The target is a bacterial DUF2442 domain-containing protein.

Target sequence: MNPRVKDVKPNQDYTITLTFDNNEVKIFDMKPYLNKGIFEELNDINLFNTVKPFLGSIQWKNGQDLCPDTLYLDSKSLTKVSS

Starting minibinder: QSKLPLRIFRPRFLKDFKKRFDRLVKKNPDISPKEAKRILKDLIRIVNEYLDENGNPDEPPTEEQLEQLHDLLHQYSGPYFGPQEQFFPAHLVQ

Folding the sequences together gives this model.
């Protein structure tokens, strides 16, 4: 089972910083999803910023969520971690 | 306010689940009505089989059970909807 999300921070460029329960920190890019189905509402930055951790994944205020495996496998590891 | 025992949670969860599924299908026009009906039937079967196997009708579902159910639903739906999910009603699990 892939690591699960324990914390999420939305960014102004429509990326999301994810902290996983194994302490990895990764960046998930939502921009490719913003013209797709239920995610189209997330073009509103105020709605995008409502994202919270949810059952090992994330969910926005209006109920959009993502597969936790997609979040882990498709996120990119940070190349430089602030010290 | 109390969390709902599973015998009450399940029908409410499935009612809201169906409504959310219909909205997801409307946003995915490549899914035919016949295919959507089959997918929904399979998703409902997954929910019922998981809760029958793992749940106690007299107790609320646990967070671990809800997390596992969430994972199972995503695993089934991925080939049809990709990353688009909104099946899981937060208001029933919080």
């Amino acid at each position: 089972m892939n690591p699960r999300v324990k914390d999420v921070k939305p960014n102004q460029d429509y990326t999301i910083t994810l902290t996983f329960d194994n302490n990895e920190v990764k960046i998930f890019d939502m921009k490719p999803y913003l013209n797709k189905g239920i995610f189209e509402e997330l073009n509103d930055i105020n709605l995008f910023n409502t994202v919270k951790p949810f059952l090992g994944s994330i969910q926005w205020k209006n109920g959009q969520d993502l597969c936790p495996d997609t979040l882990y496998l498709d996120s990119k590891s940070l190349t430089k971690v602030s010290s | 306010q109390s969390k709902l025992p599973l015998r009450i949670f399940r029908p409410r969860f499935l009612k809201d689940f169906k409504k959310r599924f219909d909205r997801l299908v409307k946003k995915n026009p490549d899914i035919s009505p016949k295919e959507a009906k089959r997918i929904l039937k399979d998703l409902i079967r997954i929910v019922n089989e998981y809760l029958d196997e793992n749940g106690n009708p007299d107790e609320p579902p646990t967070e671990e059970q809800l997390e596992q159910l969430h994972d199972l639903l995503h695993q089934y739906s991925g080939p049809y909807f990709g990353p688009q999910e909104q099946f899981f009603p937060a208001h029933l699990v919080q």

However plausible they look, the structures and binding effects described here are all computed, not measured.

According to the prediction, the E67F/E85I variant binds worse than the starting design, our first baseline. In that design, binder E67 on helix 3 lies against target L55, while E85, in a binder loop, rests on target D65 and shares a backbone-to-backbone hydrogen bond with it. The variant cannot be placed reliably on the target, so there are no new contacts to read, and neither swap can be singled out.

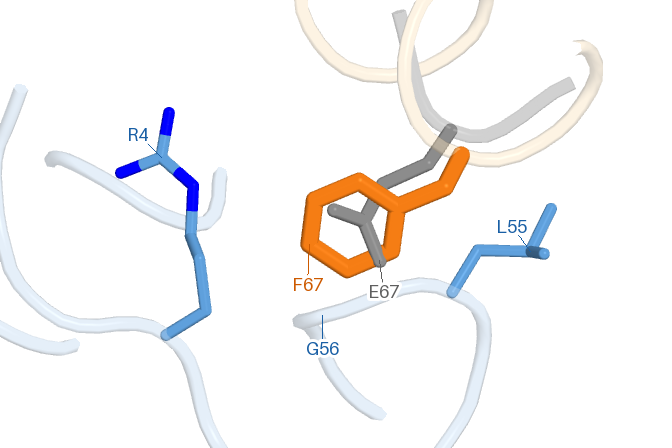
E67F near target R4, L55 and G56, with the old side chain in gray, the new one in orange and target residues in blue. Dashes in these pictures mark polar contacts in a single prediction; the description keeps to bonds found in a majority of the models.

E63R/E85H against the baseline is a tie in predicted binding. The longer arginine turns a glancing contact with target L55 into proper packing. H85 no longer rests on target D65 but retains the main-chain hydrogen bond, which needs no particular side chain. The gain and loss may cancel, and the baseline stays.

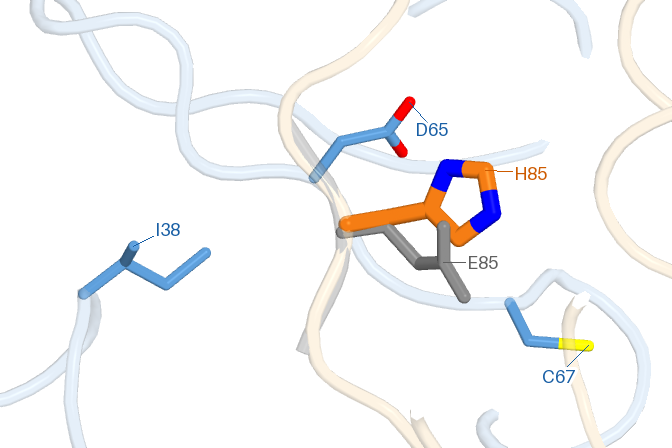
E85H with target I38, D65 and C67.

Versus the baseline, D71H/H74Y is predicted to bind far worse. Binder D71 forms a salt bridge with target R4, and H74, a turn further along helix 3, hydrogen-bonds to target D65 while fitting against L66, C67 and P68. The variant has no dependable placement. Removing the charge and crowding the histidine's site with a larger ring could each be responsible.

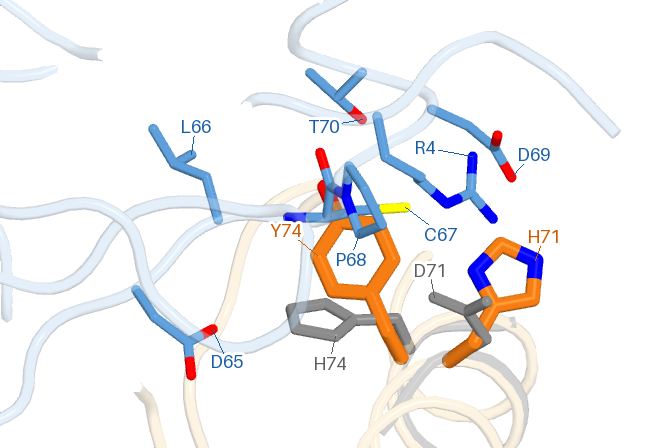
D71H/H74Y superimposed on the earlier design, with target R4, D65, L66, C67 and P68.

The prediction has H70V binding far worse than the baseline. Binder H70, also on helix 3, contacts target L55 and D65 and hydrogen-bonds to the latter. Valine is short, has no polar group and is a mediocre helix former, which may be why no convincing complex emerges.

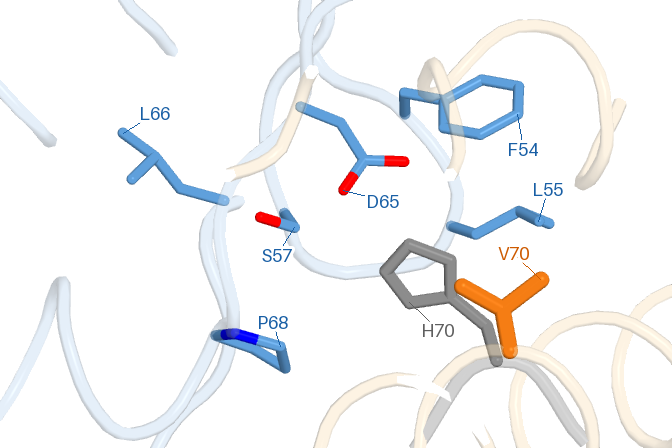
H70V overlaid on the earlier design, near target F54, L55 and D65.

Between A90Y and the baseline, the predicted advantage goes to the baseline by a wide margin. A90 sits in the binder's C-terminal loop, its methyl group against target F54. Where the tyrosine variant sits is uncertain; my guess is that the loop cannot take so large a ring without moving.

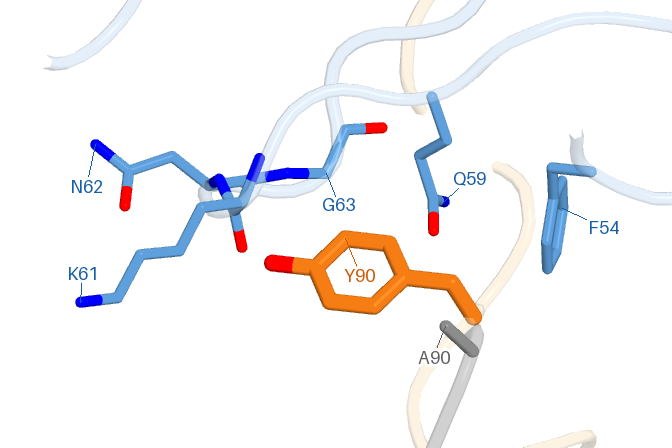
A90Y superimposed on the earlier design, with target F54, Q59 and K61.

Compared with the baseline, Q86N/A90R is expected to bind far worse. It shortens a binder loop residue that touches target I38 and again puts a long side chain beside target F54. No trustworthy arrangement results. That fits a size limit at position 90, though Q86N may contribute too.

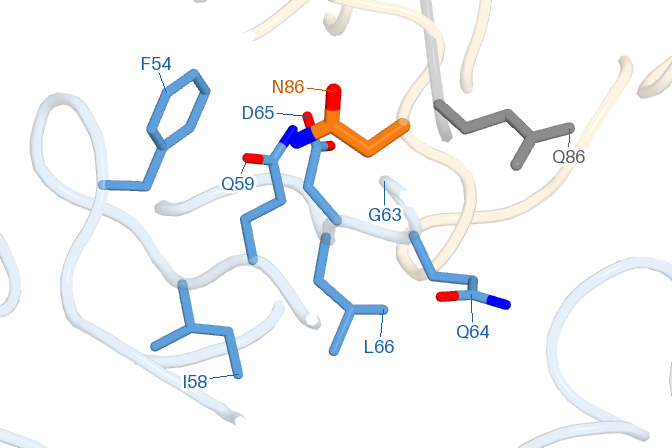
Q86N overlaid on the earlier design, among target Q59, G63, Q64 and D65.

By the prediction, E67M/E85F binds better than the baseline. Binder M67 keeps the contact with target L55 and also reaches R4, while F85 preserves both the backbone hydrogen bond and the packing with target D65. Next door, binder Q86 gains a hydrogen bond to the backbone of target N62 and a contact with Q64, although binder P83 lets go of target L66.

E67F/E85I also replaces both glutamates with hydrophobic residues, so greasiness alone is not the explanation. Shape probably matters: methionine can bend around a neighbor where phenylalanine is rigid, and F85 lacks isoleucine's branch next to the backbone. The two swaps cannot be credited separately, and both enter the new baseline.

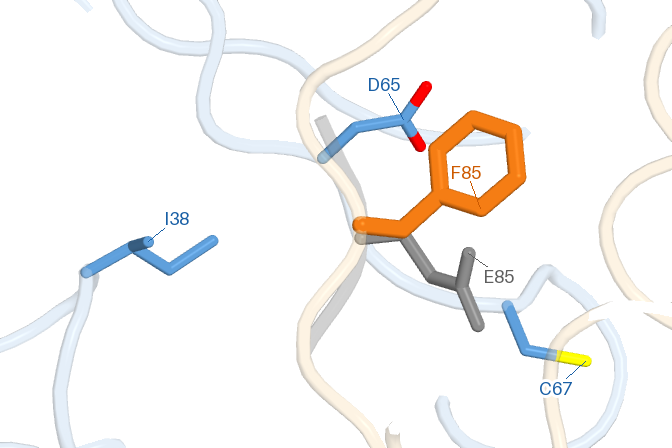
E85F with target I38, D65 and C67.

Set L24F/H74N against this baseline, and predicted binding strongly favors the baseline. Binder L24, on helix 1, leans on target I38. Binder H74 hydrogen-bonds to target D65 and the backbone of L66, and covers L66 through P68. Asparagine can hydrogen-bond but lacks the ring's surface, and phenylalanine may crowd I38. With the variant's position unresolved, either could be at fault.

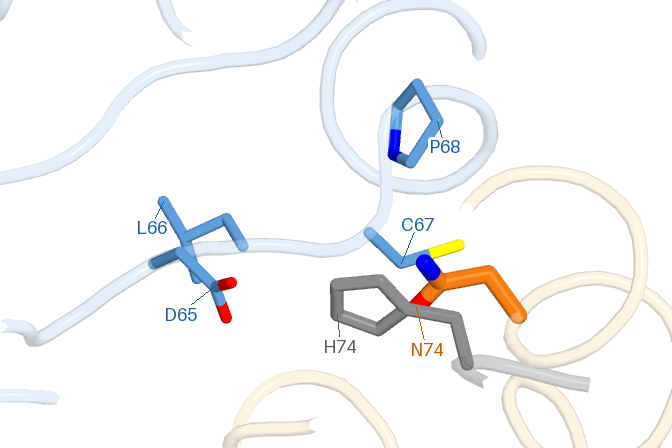
H74N with target D65, L66, C67 and P68.

Relative to the baseline, R45K is predicted to bind about equally well. This conservative swap on binder helix 2 keeps the positive charge, and neither side chain makes lasting contact with the target. The baseline is unchanged.

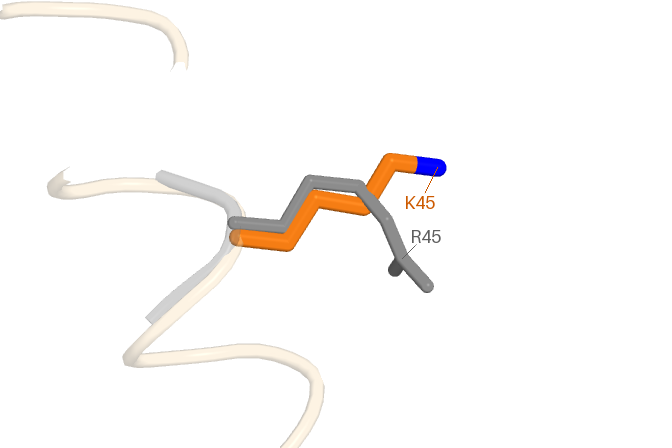
R45K, with no target residue near enough to draw.

According to the prediction, R45K/D58N binds better than the baseline. Since R45K alone is neutral, the gain points to D58N, in a binder loop, either by itself or together with the lysine. It removes a negative charge, but neither position engages the target before or after, so the contacts do not explain the result. Both swaps are carried forward.

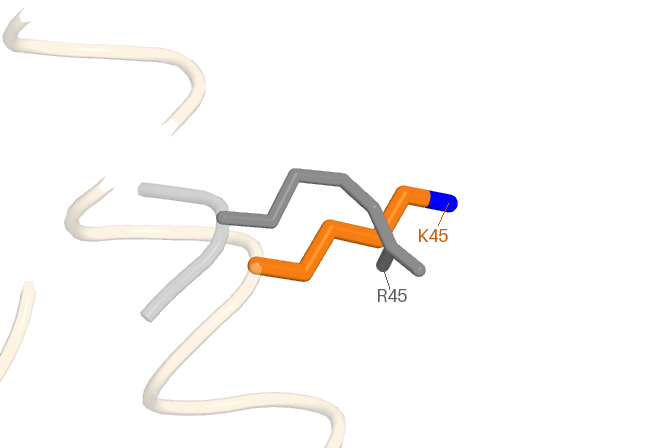
The R45K swap of R45K/D58N, with no target residue in range.

In G78Y versus the baseline, the predicted advantage goes to the variant. The glycine, on binder helix 3, has no regular partner on the target, and the tyrosine only grazes target T70. Meanwhile binder P83 regains target L66 and gives up F39. So light a touch seems a thin explanation; replacing a flexible glycine may also steady the helix as it leads into the loop. G78Y joins the baseline.

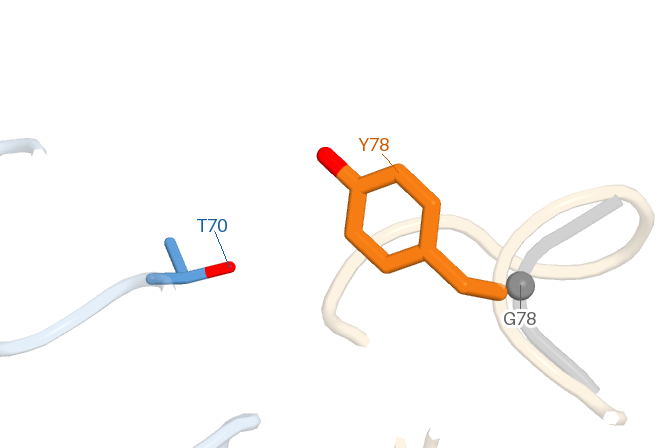
G78Y with target T70.

Versus that baseline, Q84W is computed to bind far worse. Q84, in the binder loop, nestles against target I38 and F39 and hydrogen-bonds to the backbone of I38. Tryptophan might seem a natural partner for these hydrophobic residues, yet the variant finds no well-defined fit. Probably the slim glutamine satisfies a backbone polar group in a space that an indole cannot use.

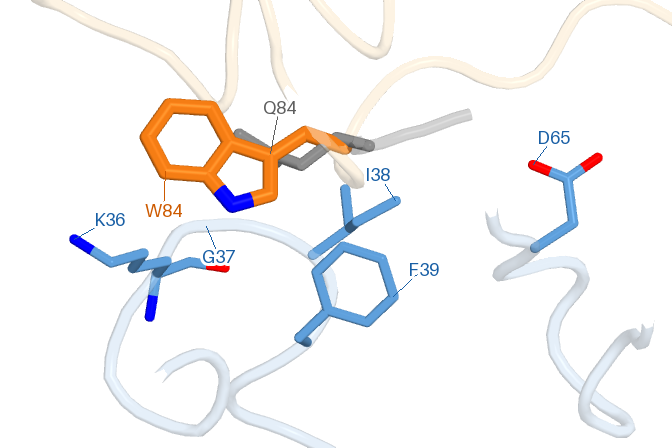
Q84W with target G37, I38, F39 and D65.

The prediction puts P83F/A90Q far below the baseline in binding. Binder F83 keeps the proline's contact with target Y33 but trades L66 for T70. Binder A90 by now only brushes target Q59 and K61, whereas Q90 lies against F54 and Q59 and hydrogen-bonds to the K61 backbone. Elsewhere, binder H74 adds packing with target D65, and binder L24 loses target I38.

New contacts evidently do not guarantee a better prediction. Losing the proline may loosen the loop, or the larger residue at 90 may shift the binder, and this variant cannot separate the two.

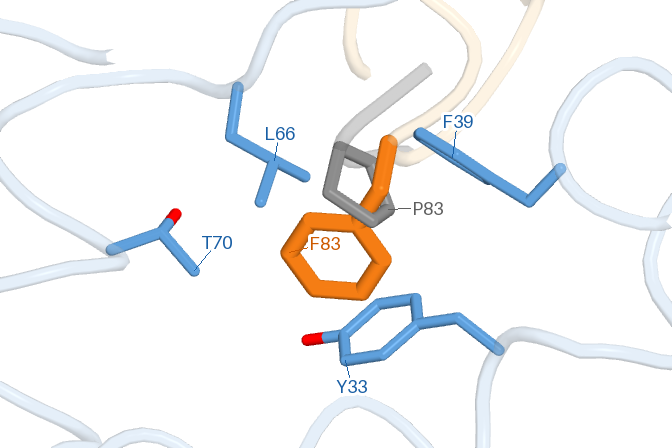
P83F with target Y33, F39, L66 and T70.

For P11K/F87L against the baseline, predicted binding favors the baseline. Neither binder position, 11 on helix 1 or 87 in the loop, holds onto the target with either side chain. The neighboring Q86 does lose its packing with target Q64, which suggests an indirect effect on loop shape, without showing which swap causes it.

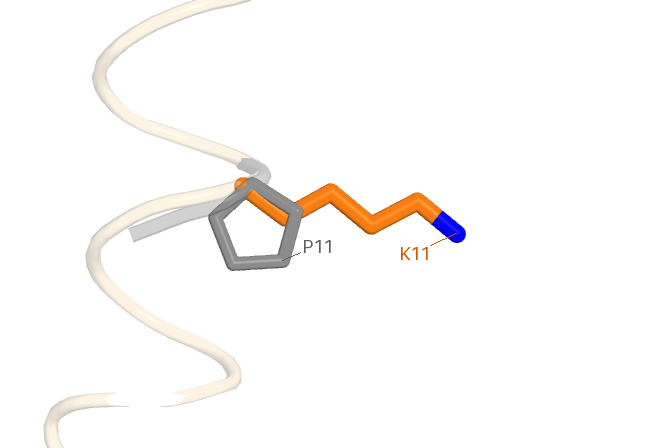
P11K, with no target residue close enough to show.

Next to the baseline, P79K is expected to bind worse. Position 79, on binder helix 3, has no persistent target contact as proline or lysine, but the interface rearranges. Binder H74 and A90 gain packing with target D65 and F54, respectively, while binder P83 and V93 lose target L66 and L55. The proline may help set the path of the loop that follows.

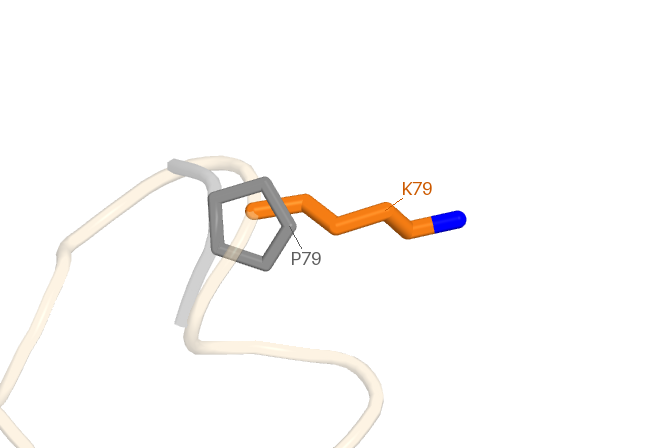
P79K, with no target residue within drawing distance.

According to the prediction, K18P binds much as the baseline does. Neither side chain at this helix 1 position settles against the target. Binder K27 gains a salt bridge with target E40, and binder Q86 loses touch with target I38. Proline often disturbs a helix, but here it shows no clear net effect, and the swap is not kept.

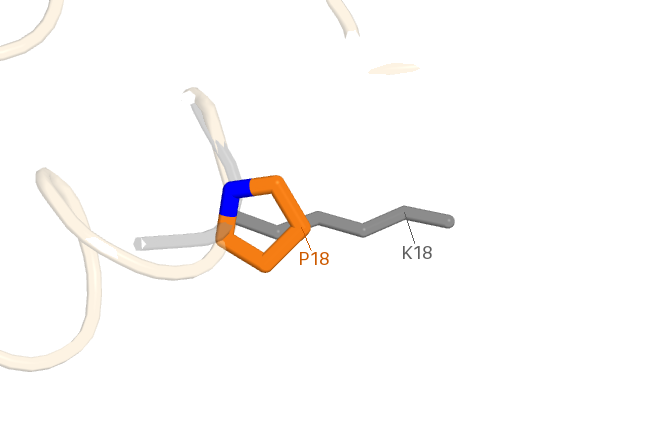
K18P, with no target residue nearby to draw.

The best design overall is R45K/D58N/E67M/G78Y/E85F. It is predicted to bind far better than the start, and its interface is modelled with confidence.

Final sequence: QSKLPLRIFRPRFLKDFKKRFDRLVKKNPDISPKEAKRILKDLIKIVNEYLDENGNPNEPPTEEQLMQLHDLLHQYSYPYFGPQFQFFPAHLVQ

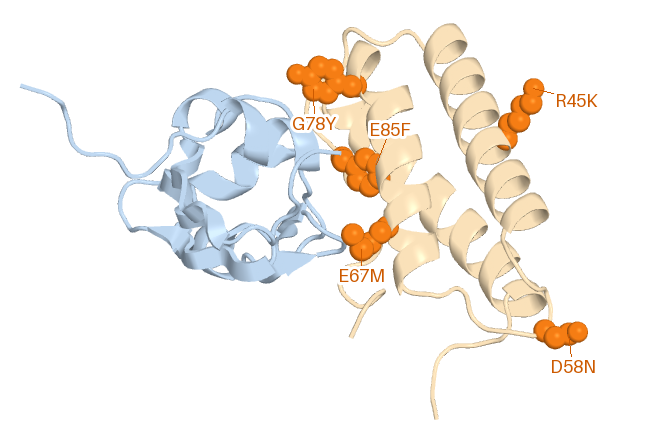
The final complex, with the target in pale blue, the binder in pale orange and the side chains changed by R45K/D58N/E67M/G78Y/E85F as orange spheres.

The predictions favor a binder that meets target D65 with hydrogen bonds and covers the hydrophobic residues around it. On binder helix 3, that means histidines at 70 and 74 for D65, an aspartate at 71 for target R4, and L66 and a flexible M67 over target L55. Binder L24 and K27 on helix 1 cover target I38.

In the binder loop, they favor P83 against target Y33 and L66, and glutamines at 84 and 86 to reach the target backbone at I38 and N62. Position 85 pairs its main chain with target D65 and does best as phenylalanine, in company with M67. Binder F88, L92 and V93 gather on target F54, with F88 also making a backbone hydrogen bond to target Q59. Outside the core of the interface, binder Y78 and N58 (tested with K45) help for less certain reasons.

The predictions argue against enlarging binder A90, putting a bulky aromatic at 84, or giving up H70 or P79. Variants that replace H74, D71, L24 or P83 also fare far worse, though always with a second swap present. Added hydrophobic surface looks useful where it leaves the existing hydrogen bonds and the shape of the loop intact.